Side-chain substitutions in an antibody Fv directed at an SRPBCC domain-containing protein

A binder at this site had to cover exposed, partly hydrophobic β-strands while accommodating the acidic and polar groups on and around them. The target was an SRPBCC domain-containing protein from a Rhodospirillaceae bacterium. All structures and changes in binding were computed, the latter from a structure prediction model's assessment of each interface, and none was measured.

Target sequence: MSNAPEITEAADSTRTLQVSRDFAVPVERLFAAWTDASQTCQWMGPKNVSCRIDRWDFQEGGDYVIVMLSAENKEHAAHGVFGTIDPPNRLTMSWIWQHEGEMQGVETFLDLKFTATTEGASELQLTHTMLPDGEMADAHSDGWQGALECLDAYLAE

Starting Fv: VH: QVQLVQSGAEVKKPGASVKVSCKASGYTFTNHLMHWVRQAPGQGLEWMGWISPLFDMTNYAQKFQGRVTMTRDTSISTAYMELSRLRSDDTAVYYCARRLGPRKRGAYRTFGYWGQGTLVTVSS VL: DIQMTQSPSSLSASVGDRVTITCRASQSIGNFLNWYQQKPGKAPKLLIYAGDKLQSGVPSRFSGSGSGTDFTLTISSLQPEDFATYYCQQYYGTKATFGQGTKVEIK

Structure prediction before any mutation:
């Protein structure tokens, strides 16, 4: 079960979204699901959306491109660069939507912290910063909660 | 009012390093990337990379990878660009730049605010 | 790795002329294309962003058009203050690149 998301206002009216969720898998498995492209593409995105990875240069400063395809074949591409890679504890990355809309080209950042909680269990703390306003923070809260449900289902297989 | 004020001109010998500063004011320093762009005399503009002051995360143009280091000091709202192993063709004006604010759709991928430029001359 | 090719590299024109500058990307960049004006000794000034959006304070004689790979900056009636060098710049992915520049000179 996920904890209720938290959204806080930063200076200049940007928003910080924080979502935490427990998983019944070791922290190494949870970290791999975010960092192994073949695994990431199995769960990333809302239900009924297929995923394609066009780039995955997994090193500090390396770039990535994740493409989510709707049933109508509309592409929703996210891209960015990897920052800190500290297995199995932390991953940071920039996160920029390319598709047309209110988020197009907006530079945002993910900070993913992975913690072992009990034997065989773990917690993800997802922090998404530099969201431009409350509406976009709410939309991303909904999006991440949906994606983390898919991650939970993926890891239970 | 957004202002980017850069350090003064420098003269260096080949093989040395240079560190240019860019002091930001009029906005929350950690809320925006800082870009660096250079221009050799009589030549075009060349993007060097960016730093995220909040995360201390960097992204460099491939040409400068291994020679450029971008840093910041958030306590004084200042970004730095250091270029090592200087050559004569590194003679250029170096600019810091920031995007337009988040309220303009389509403006996030821009260089809307610029520093005054710092001339770095590399000569033997 | 996206290359931007501007044409022409320079041009001569008279006050009142219509001036057209083109920019071609080596791959599709959607509308992630900006135009800048630079006068000698000065930092560049943003004119057009997102292919066709006019920056605040820029005269309406400037316009941008195009998407994908081919983009155009148009000055409908050239003024004395418009003699400068113009750059296109893409920022589609994680790395930005500039065109080589187009110098607009008095005929």
């Amino acid at each position: 079960m996920s904890n209720a998301p938290e959204i806080t206002e930063a200076a200049d009216s940007t928003r910080t979204l924080q979502v935490s969720r427990d998983f019944a898998v070791p922290v190494e498995r949870l970290f791999a699901a975010w960092t192994d492209a073949s695994q990431t593409c199995q769960w990333m995105g809302p239900k009924n959306v297929s995923c394609r990875i066009d780039r995955w240069d997994f090193q500090e400063g390396g770039d990535y491109v994740i493409v989510m395809l709707s049933a109508e074949n509309k592409e929703h591409a996210a891209h960015g660069v990897f920052g800190t890679i500290d297995p199995p504890n932390r991953l940071t990355m920039s996160w920029i939507w390319q598709h047309e809309g209110e988020m197009q080209g907006v530079e945002t950042f993910l900070d993913l912290k992975f913690t072992a909680t009990t034997e065989g269990a773990s917690e993800l703390q997802l922090t998404h910063t530099m969201l431009p306003d409350g509406e976009m923070a709410d939309a991303h809260s909904d999006g991440w909660q949906g994606a983390l449900e898919c991650l939970d289902a993926y890891l239970a297989e | 009012q957004v202002q980017l004020v850069q350090s003064g001109a420098e003269v260096k010998k080949p093989g040395a390093s240079v560190k240019v500063s860019c002091k930001a004011s009029g906005y929350t320093f950690t809320n925006h990337l800082m870009h660096w762009v250079r221009q050799a005399p009589g030549q075009g503009l060349e993007w060097m990379g960016w730093i995220s002051p909040l995360f201390d995360m960097t992204n460099y143009a491939q040409k400068f990878q291994g020679r450029v280091t971008m840093t910041r000091d958030t306590s004084i709202s200042t970004a730095y660009m250091e270029l090592s192993r200087l050559r004569s063709d590194d003679t250029a004006v170096y600019y810091c730049a920031r995007r337009l604010g988040p309220r303009k759709r389509g403006a996030y991928r821009t260089f809307g605010y610029w520093g005054q430029g710092t001339l770095v001359t590399v000569s033997s | 790795d996206i290359q931007m090719t501007q044409s022409p590299s320079s041009l001569s024109a008279s006050v009142g002329d219509r001036v057209t500058i083109t920019c071609r990307a080596s791959q599709s960049i959607g509308n992630f294309l900006n135009w800048y004006q630079q006068k000698p000794g000065k930092a560049p000034k943003l004119l057009i962003y997102a292919g066709d959006k006019l920056q605040s304070g820029v005269p309406s004689r400037f316009s941008g058009s195009g998407s994908g790979t081919d983009f155009t900056l148009t000055i409908s009636s050239l003024q004395p203050e418009d003699f400068a060098t113009y750059y296109c710049q893409q920022y589609y992915g994680t790395k930005a690149t500039f065109g080589q520049g187009t110098k607009v000179e008095i005929k």

HC and LC mark residues of the antibody's heavy and light chains, numbered sequentially along each chain; unprefixed residues belong to the target. Each mutant was made from, and compared with, the best design so far, called the reference.

The first substitution was HC asparagine 31 to tyrosine, in CDR-H1, where the asparagine hydrogen-bonded to Asp12 and lay against Met130. The mutant ranked worse. It could not be placed reliably on the target, perhaps because a bulky ring could not reproduce the short amide's bond.

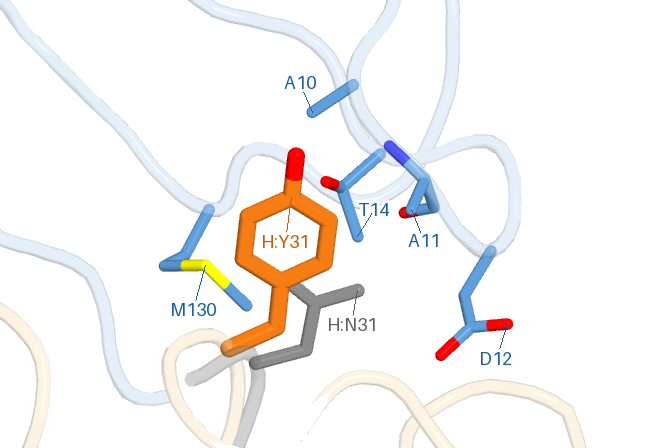
HC asparagine 31 to tyrosine, overlaid on the reference pose near Asp12, Thr14 and Met130, with the old side chain gray, the new one orange and target residues blue. The close-ups each come from a single predicted structure, whose polar contacts are dashed; a bond that most other predictions lack is treated as absent in the text.

Changing HC arginine 99 to lysine altered a CDR-H3 residue that formed a salt bridge with Glu107. This was predicted to impair binding, and the pose became uncertain. Lysine kept the charge, so arginine's reach or its broad guanidinium group probably mattered.

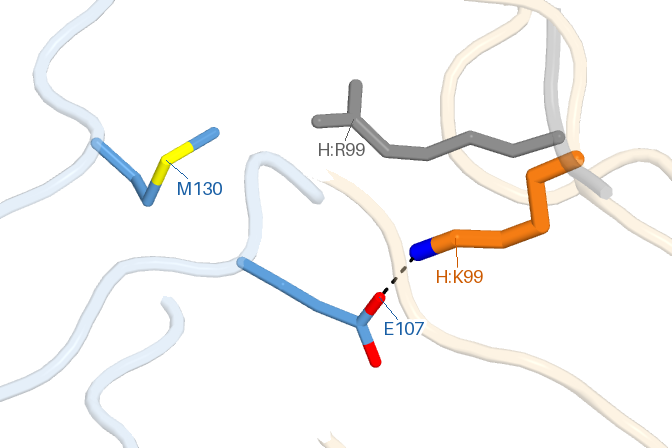
HC arginine 99 to lysine, with Glu107 and Met130.

In CDR-H2, HC serine 52 to histidine replaced a small residue resting against Phe109. The modelled interaction became much stronger, and the mutant became the reference. The histidine retained Phe109, reached Met130 and hydrogen-bonded to Thr129, suggesting that a polar ring suited this mixed surface. Nearby, HC Leu33 exchanged Glu107 for Met130, HC Trp50 gained Phe109, and HC His32 bonded to the Asp12 backbone as HC Asn31 lost its bond to that residue.

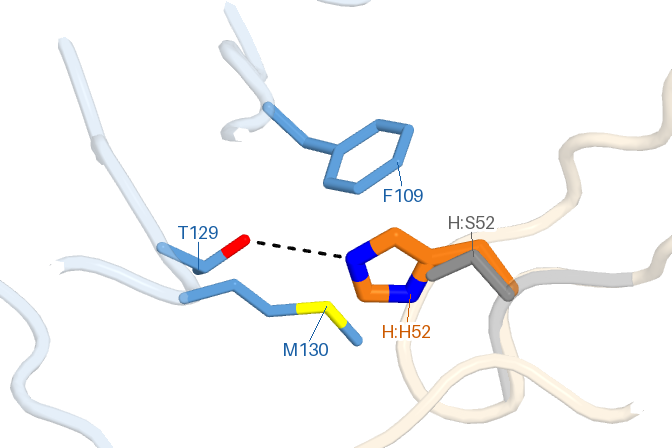
HC serine 52 to histidine, with Phe109, Thr129 and Met130, the earlier binder overlaid on the new pose.

HC histidine 52 to leucine put an aliphatic group in place of the ring that touched Phe109, Thr129 and Met130. It came out far behind in the prediction. Leucine kept only Phe109, the pose shifted, and bonds from HC His32 and HC Arg98 to Asp12 disappeared. Hydrophobic bulk alone was apparently insufficient.

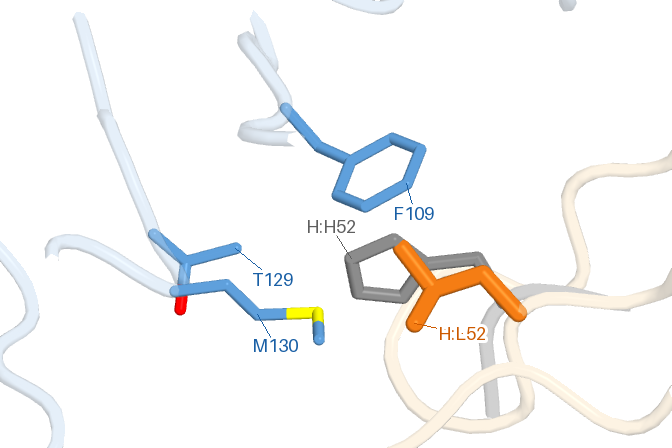
HC histidine 52 to leucine, with Phe109, Thr129 and Met130.

HC histidine 52 to aspartate exchanged the same ring, and its bond to Thr129, for a carboxylate. The calculation strongly disfavored it and gave no dependable pose. Burying a charge against Phe109 and Met130 was probably costly; of the residues tried, only histidine appeared to combine packing with hydrogen bonding.

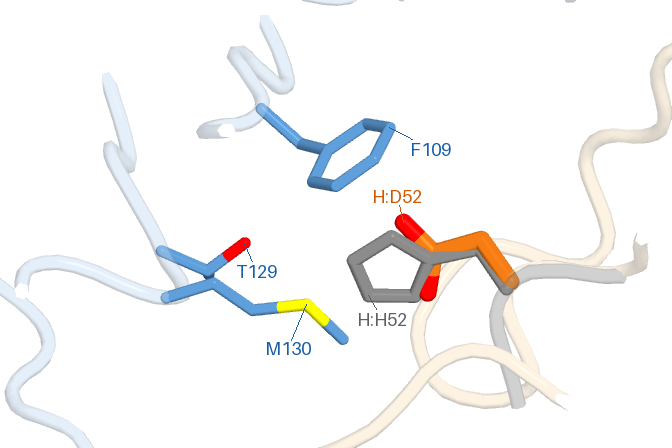
HC histidine 52 to aspartate, overlaid on the reference pose beside Phe109, Thr129 and Met130.

HC leucine 33 to isoleucine rearranged a CDR-H1 side chain that contacted Phe109 and Met130. The mutant ranked far worse, with an uncertain placement. Since size and hydrophobicity were preserved, branching nearer the backbone was the likely difficulty.

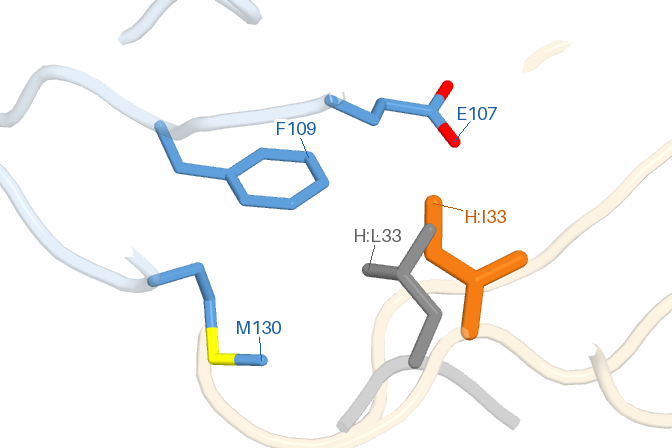
HC leucine 33 to isoleucine, with Glu107, Phe109 and Met130.

With HC tryptophan 50 to isoleucine, CDR-H2 gave up an indole lying against Val81 and Phe109. The modelled interaction weakened greatly, and no reliable complex emerged. Isoleucine was presumably too small to span both residues.

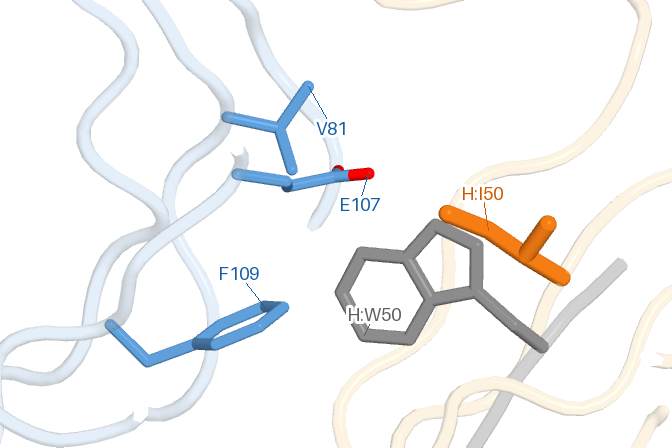
HC tryptophan 50 to isoleucine, with Val81, Glu107 and Phe109.

In CDR-L3, LC tyrosine 91 to tryptophan replaced a residue hydrogen-bonded to Glu107. This was predicted to impair binding severely and left the pose in doubt. The larger indole probably could not put a donor where the hydroxyl had been.

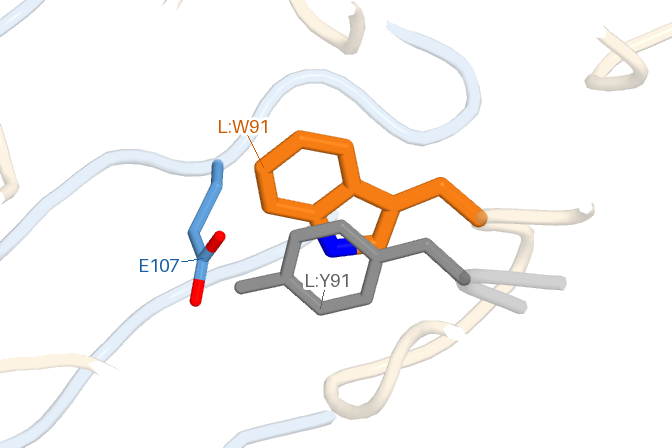
LC tyrosine 91 to tryptophan, with Glu107.

HC threonine 30 to lysine changed a CDR-H1 residue that only grazed Met130. The mutant fell far behind the reference in the prediction. The lysine made no lasting target contact. LC Tyr92 gained His79, but HC His32 and HC Arg109 lost bonds to the backbones of Asp12 and Gly105, and HC Phe55 left Leu110. The cost seemed indirect, perhaps arising from altered loop shape.

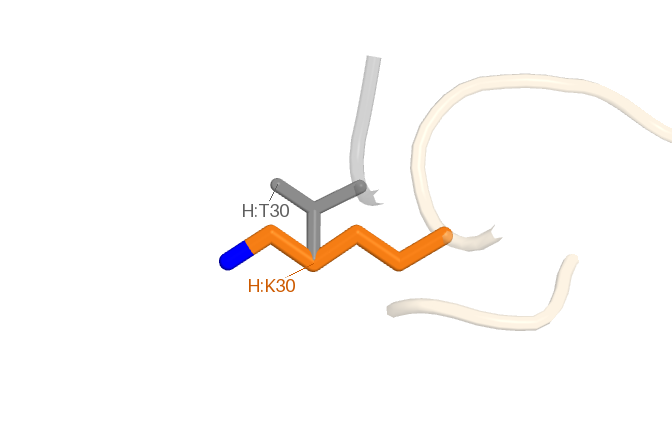
HC threonine 30 to lysine, with no target residue close enough to draw.

HC lysine 104 to threonine shortened a CDR-H3 residue that had no persistent contact with the target. The calculation favored it, and it was carried forward. The threonine made no such contact either, but neighboring HC Arg103 now lay against Asp12 and bonded to it through its own backbone, while HC His32 and HC Arg98 released Asp12. The β-branched residue may have helped position the loop.

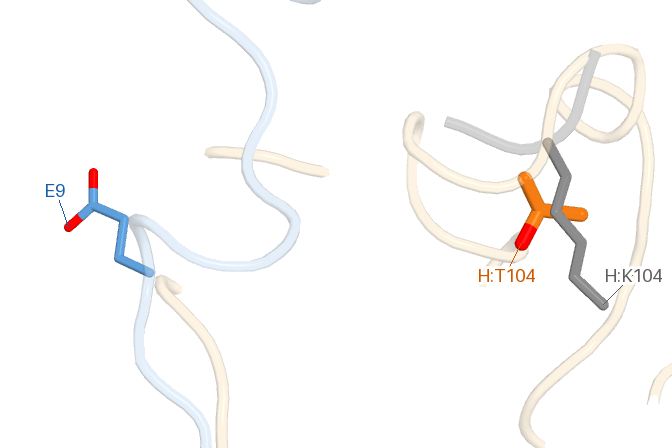
HC lysine 104 to threonine, with Glu9.

HC leucine 33 to glycine removed the side chain contacting Phe109 and Met130. Predicted binding was much poorer, and the Fv found no trustworthy placement. Glycine likely left a cavity between hydrophobic surfaces.

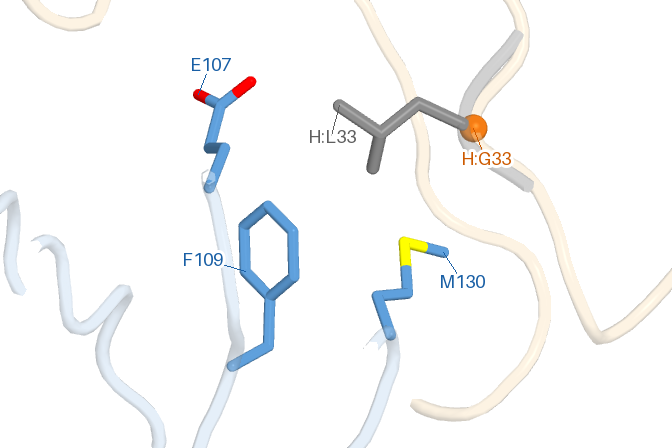
HC leucine 33 to glycine, overlaid on the reference pose near Glu107, Phe109 and Met130.

HC leucine 33 to phenylalanine offered Phe109 and Met130 a larger partner. It ranked far worse, also without a reliable pose. Together with isoleucine and glycine, this suggested a space closely matched to leucine in both size and shape.

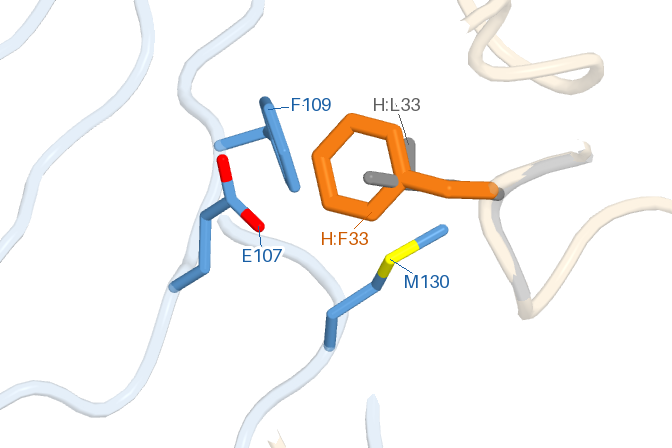
HC leucine 33 to phenylalanine, overlaid on the reference pose near Glu107, Phe109 and Met130.

In CDR-H3, HC arginine 109 to isoleucine replaced a residue that bonded to the Gly105 backbone and lay against Glu107. The mutant was heavily disfavored by the calculation, and its docking was uncertain. Isoleucine could neither donate that bond nor complement the nearby acid, which probably explained the loss.

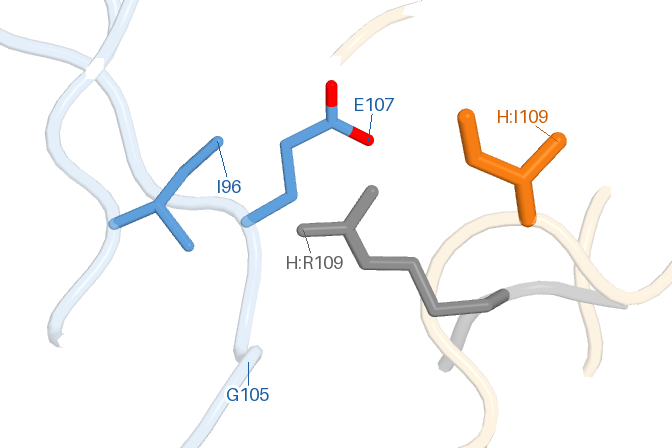
HC arginine 109 to isoleucine, with Ile96, Gly105 and Glu107.

LC tyrosine 91 to phenylalanine deleted only the hydroxyl that bonded to Glu107. The modelled interaction became far weaker. The ring scarcely reached Glu107, and HC Arg109 traded its Gly105 bond for a salt bridge with that glutamate, while HC Met57 gained Ser94 and HC Asn59 gained Val81. These gains did not compensate. As with tryptophan, the result pointed to a need for a precisely placed hydroxyl.

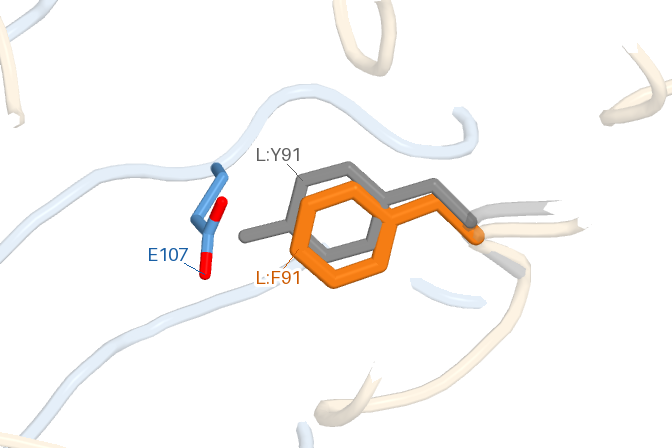
LC tyrosine 91 to phenylalanine, with Glu107.

HC glycine 26 to histidine added a side chain at a CDR-H1 position with no sustained target contact. The ranking was essentially unchanged, and the reference was kept. The histidine merely brushed Glu9, probably too peripherally to matter.

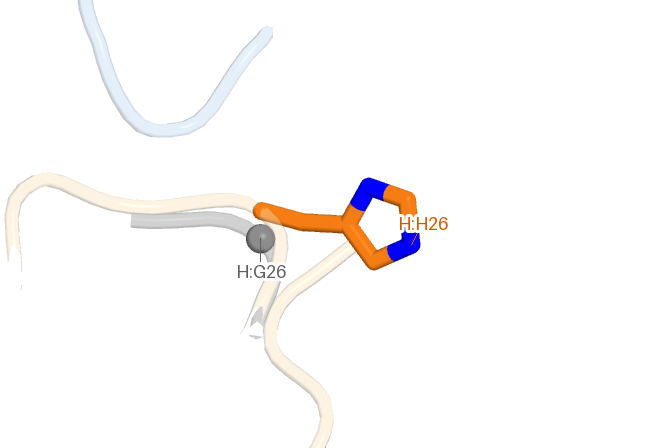
HC glycine 26 to histidine, with no target residue near enough to be shown.

HC proline 102 to histidine altered a CDR-H3 residue nestled against Asp12, Ser13, Thr14 and Pro132. It came out behind in the prediction. Only a faint contact with Pro132 survived; HC Arg103 lost Asp12 and HC Met57 lost Phe109, although LC Phe32 gained Gln104. Proline's compact, rigid ring likely both fitted these target loops and oriented HC Arg103.

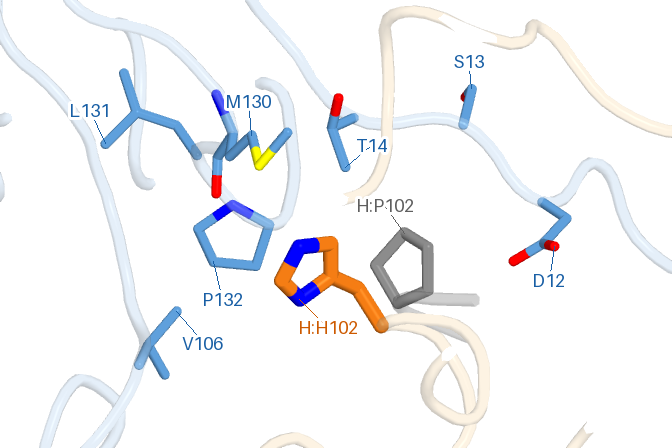
HC proline 102 to histidine, with Asp12, Ser13, Thr14 and Pro132 among the residues drawn.

In CDR-H2, HC phenylalanine 55 to isoleucine replaced a residue that contacted Thr92, Phe109, Leu110, Asp111 and Thr129 and bonded through its backbone to Arg90. This was predicted to improve binding and became the reference. Isoleucine kept the backbone bond and touched only Thr92 and Asp111. The contacts did not explain the gain, although the smaller side chain may have eased crowding.

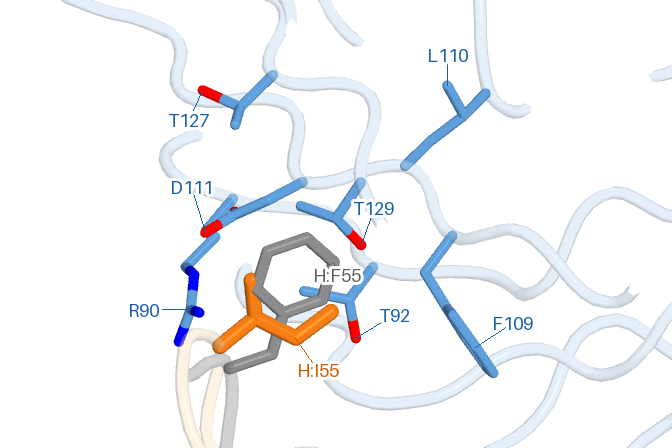
HC phenylalanine 55 to isoleucine, with Arg90, Thr92, Phe109, Asp111 and Thr129 among the residues drawn.

The best design overall thus combined HC serine 52 to histidine, HC lysine 104 to threonine and HC phenylalanine 55 to isoleucine. It ranked far better than the starting Fv, and its interface was predicted with confidence.

Final Fv: VH: QVQLVQSGAEVKKPGASVKVSCKASGYTFTNHLMHWVRQAPGQGLEWMGWIHPLIDMTNYAQKFQGRVTMTRDTSISTAYMELSRLRSDDTAVYYCARRLGPRTRGAYRTFGYWGQGTLVTVSS VL: DIQMTQSPSSLSASVGDRVTITCRASQSIGNFLNWYQQKPGKAPKLLIYAGDKLQSGVPSRFSGSGSGTDFTLTISSLQPEDFATYYCQQYYGTKATFGQGTKVEIK

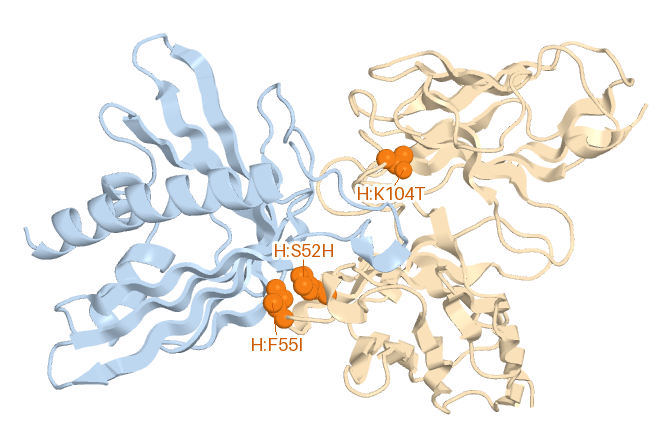
The final complex, with the target pale blue, the binder pale orange and the substituted side chains as orange spheres.

The predictions favored close-fitting cover of the Phe109 and Met130 patch: leucine at HC 33, a broad indole at HC 50, and at HC 52 a histidine that could also bond to Thr129. Beside this patch, isoleucine was preferred to phenylalanine at HC 55, while HC Met57 and LC Thr94, neither of them varied, covered Val81 and its neighbors. Around Gly105 and Glu107, the calculations favored well-placed donors, namely the LC Tyr91 hydroxyl and HC Arg109, along with HC Arg99, which was tested only in the starting design. Along Asp12 to Thr14, they favored a small amide at HC 31 and proline at HC 102, with threonine at HC 104 apparently supporting the loop.

The predictions argued against resizing or rebranching HC Leu33, shrinking HC Trp50, putting an aliphatic or acidic residue at HC 52, removing the donors near Glu107, and introducing tyrosine at HC 31, histidine at HC 102 or lysine at HC 30.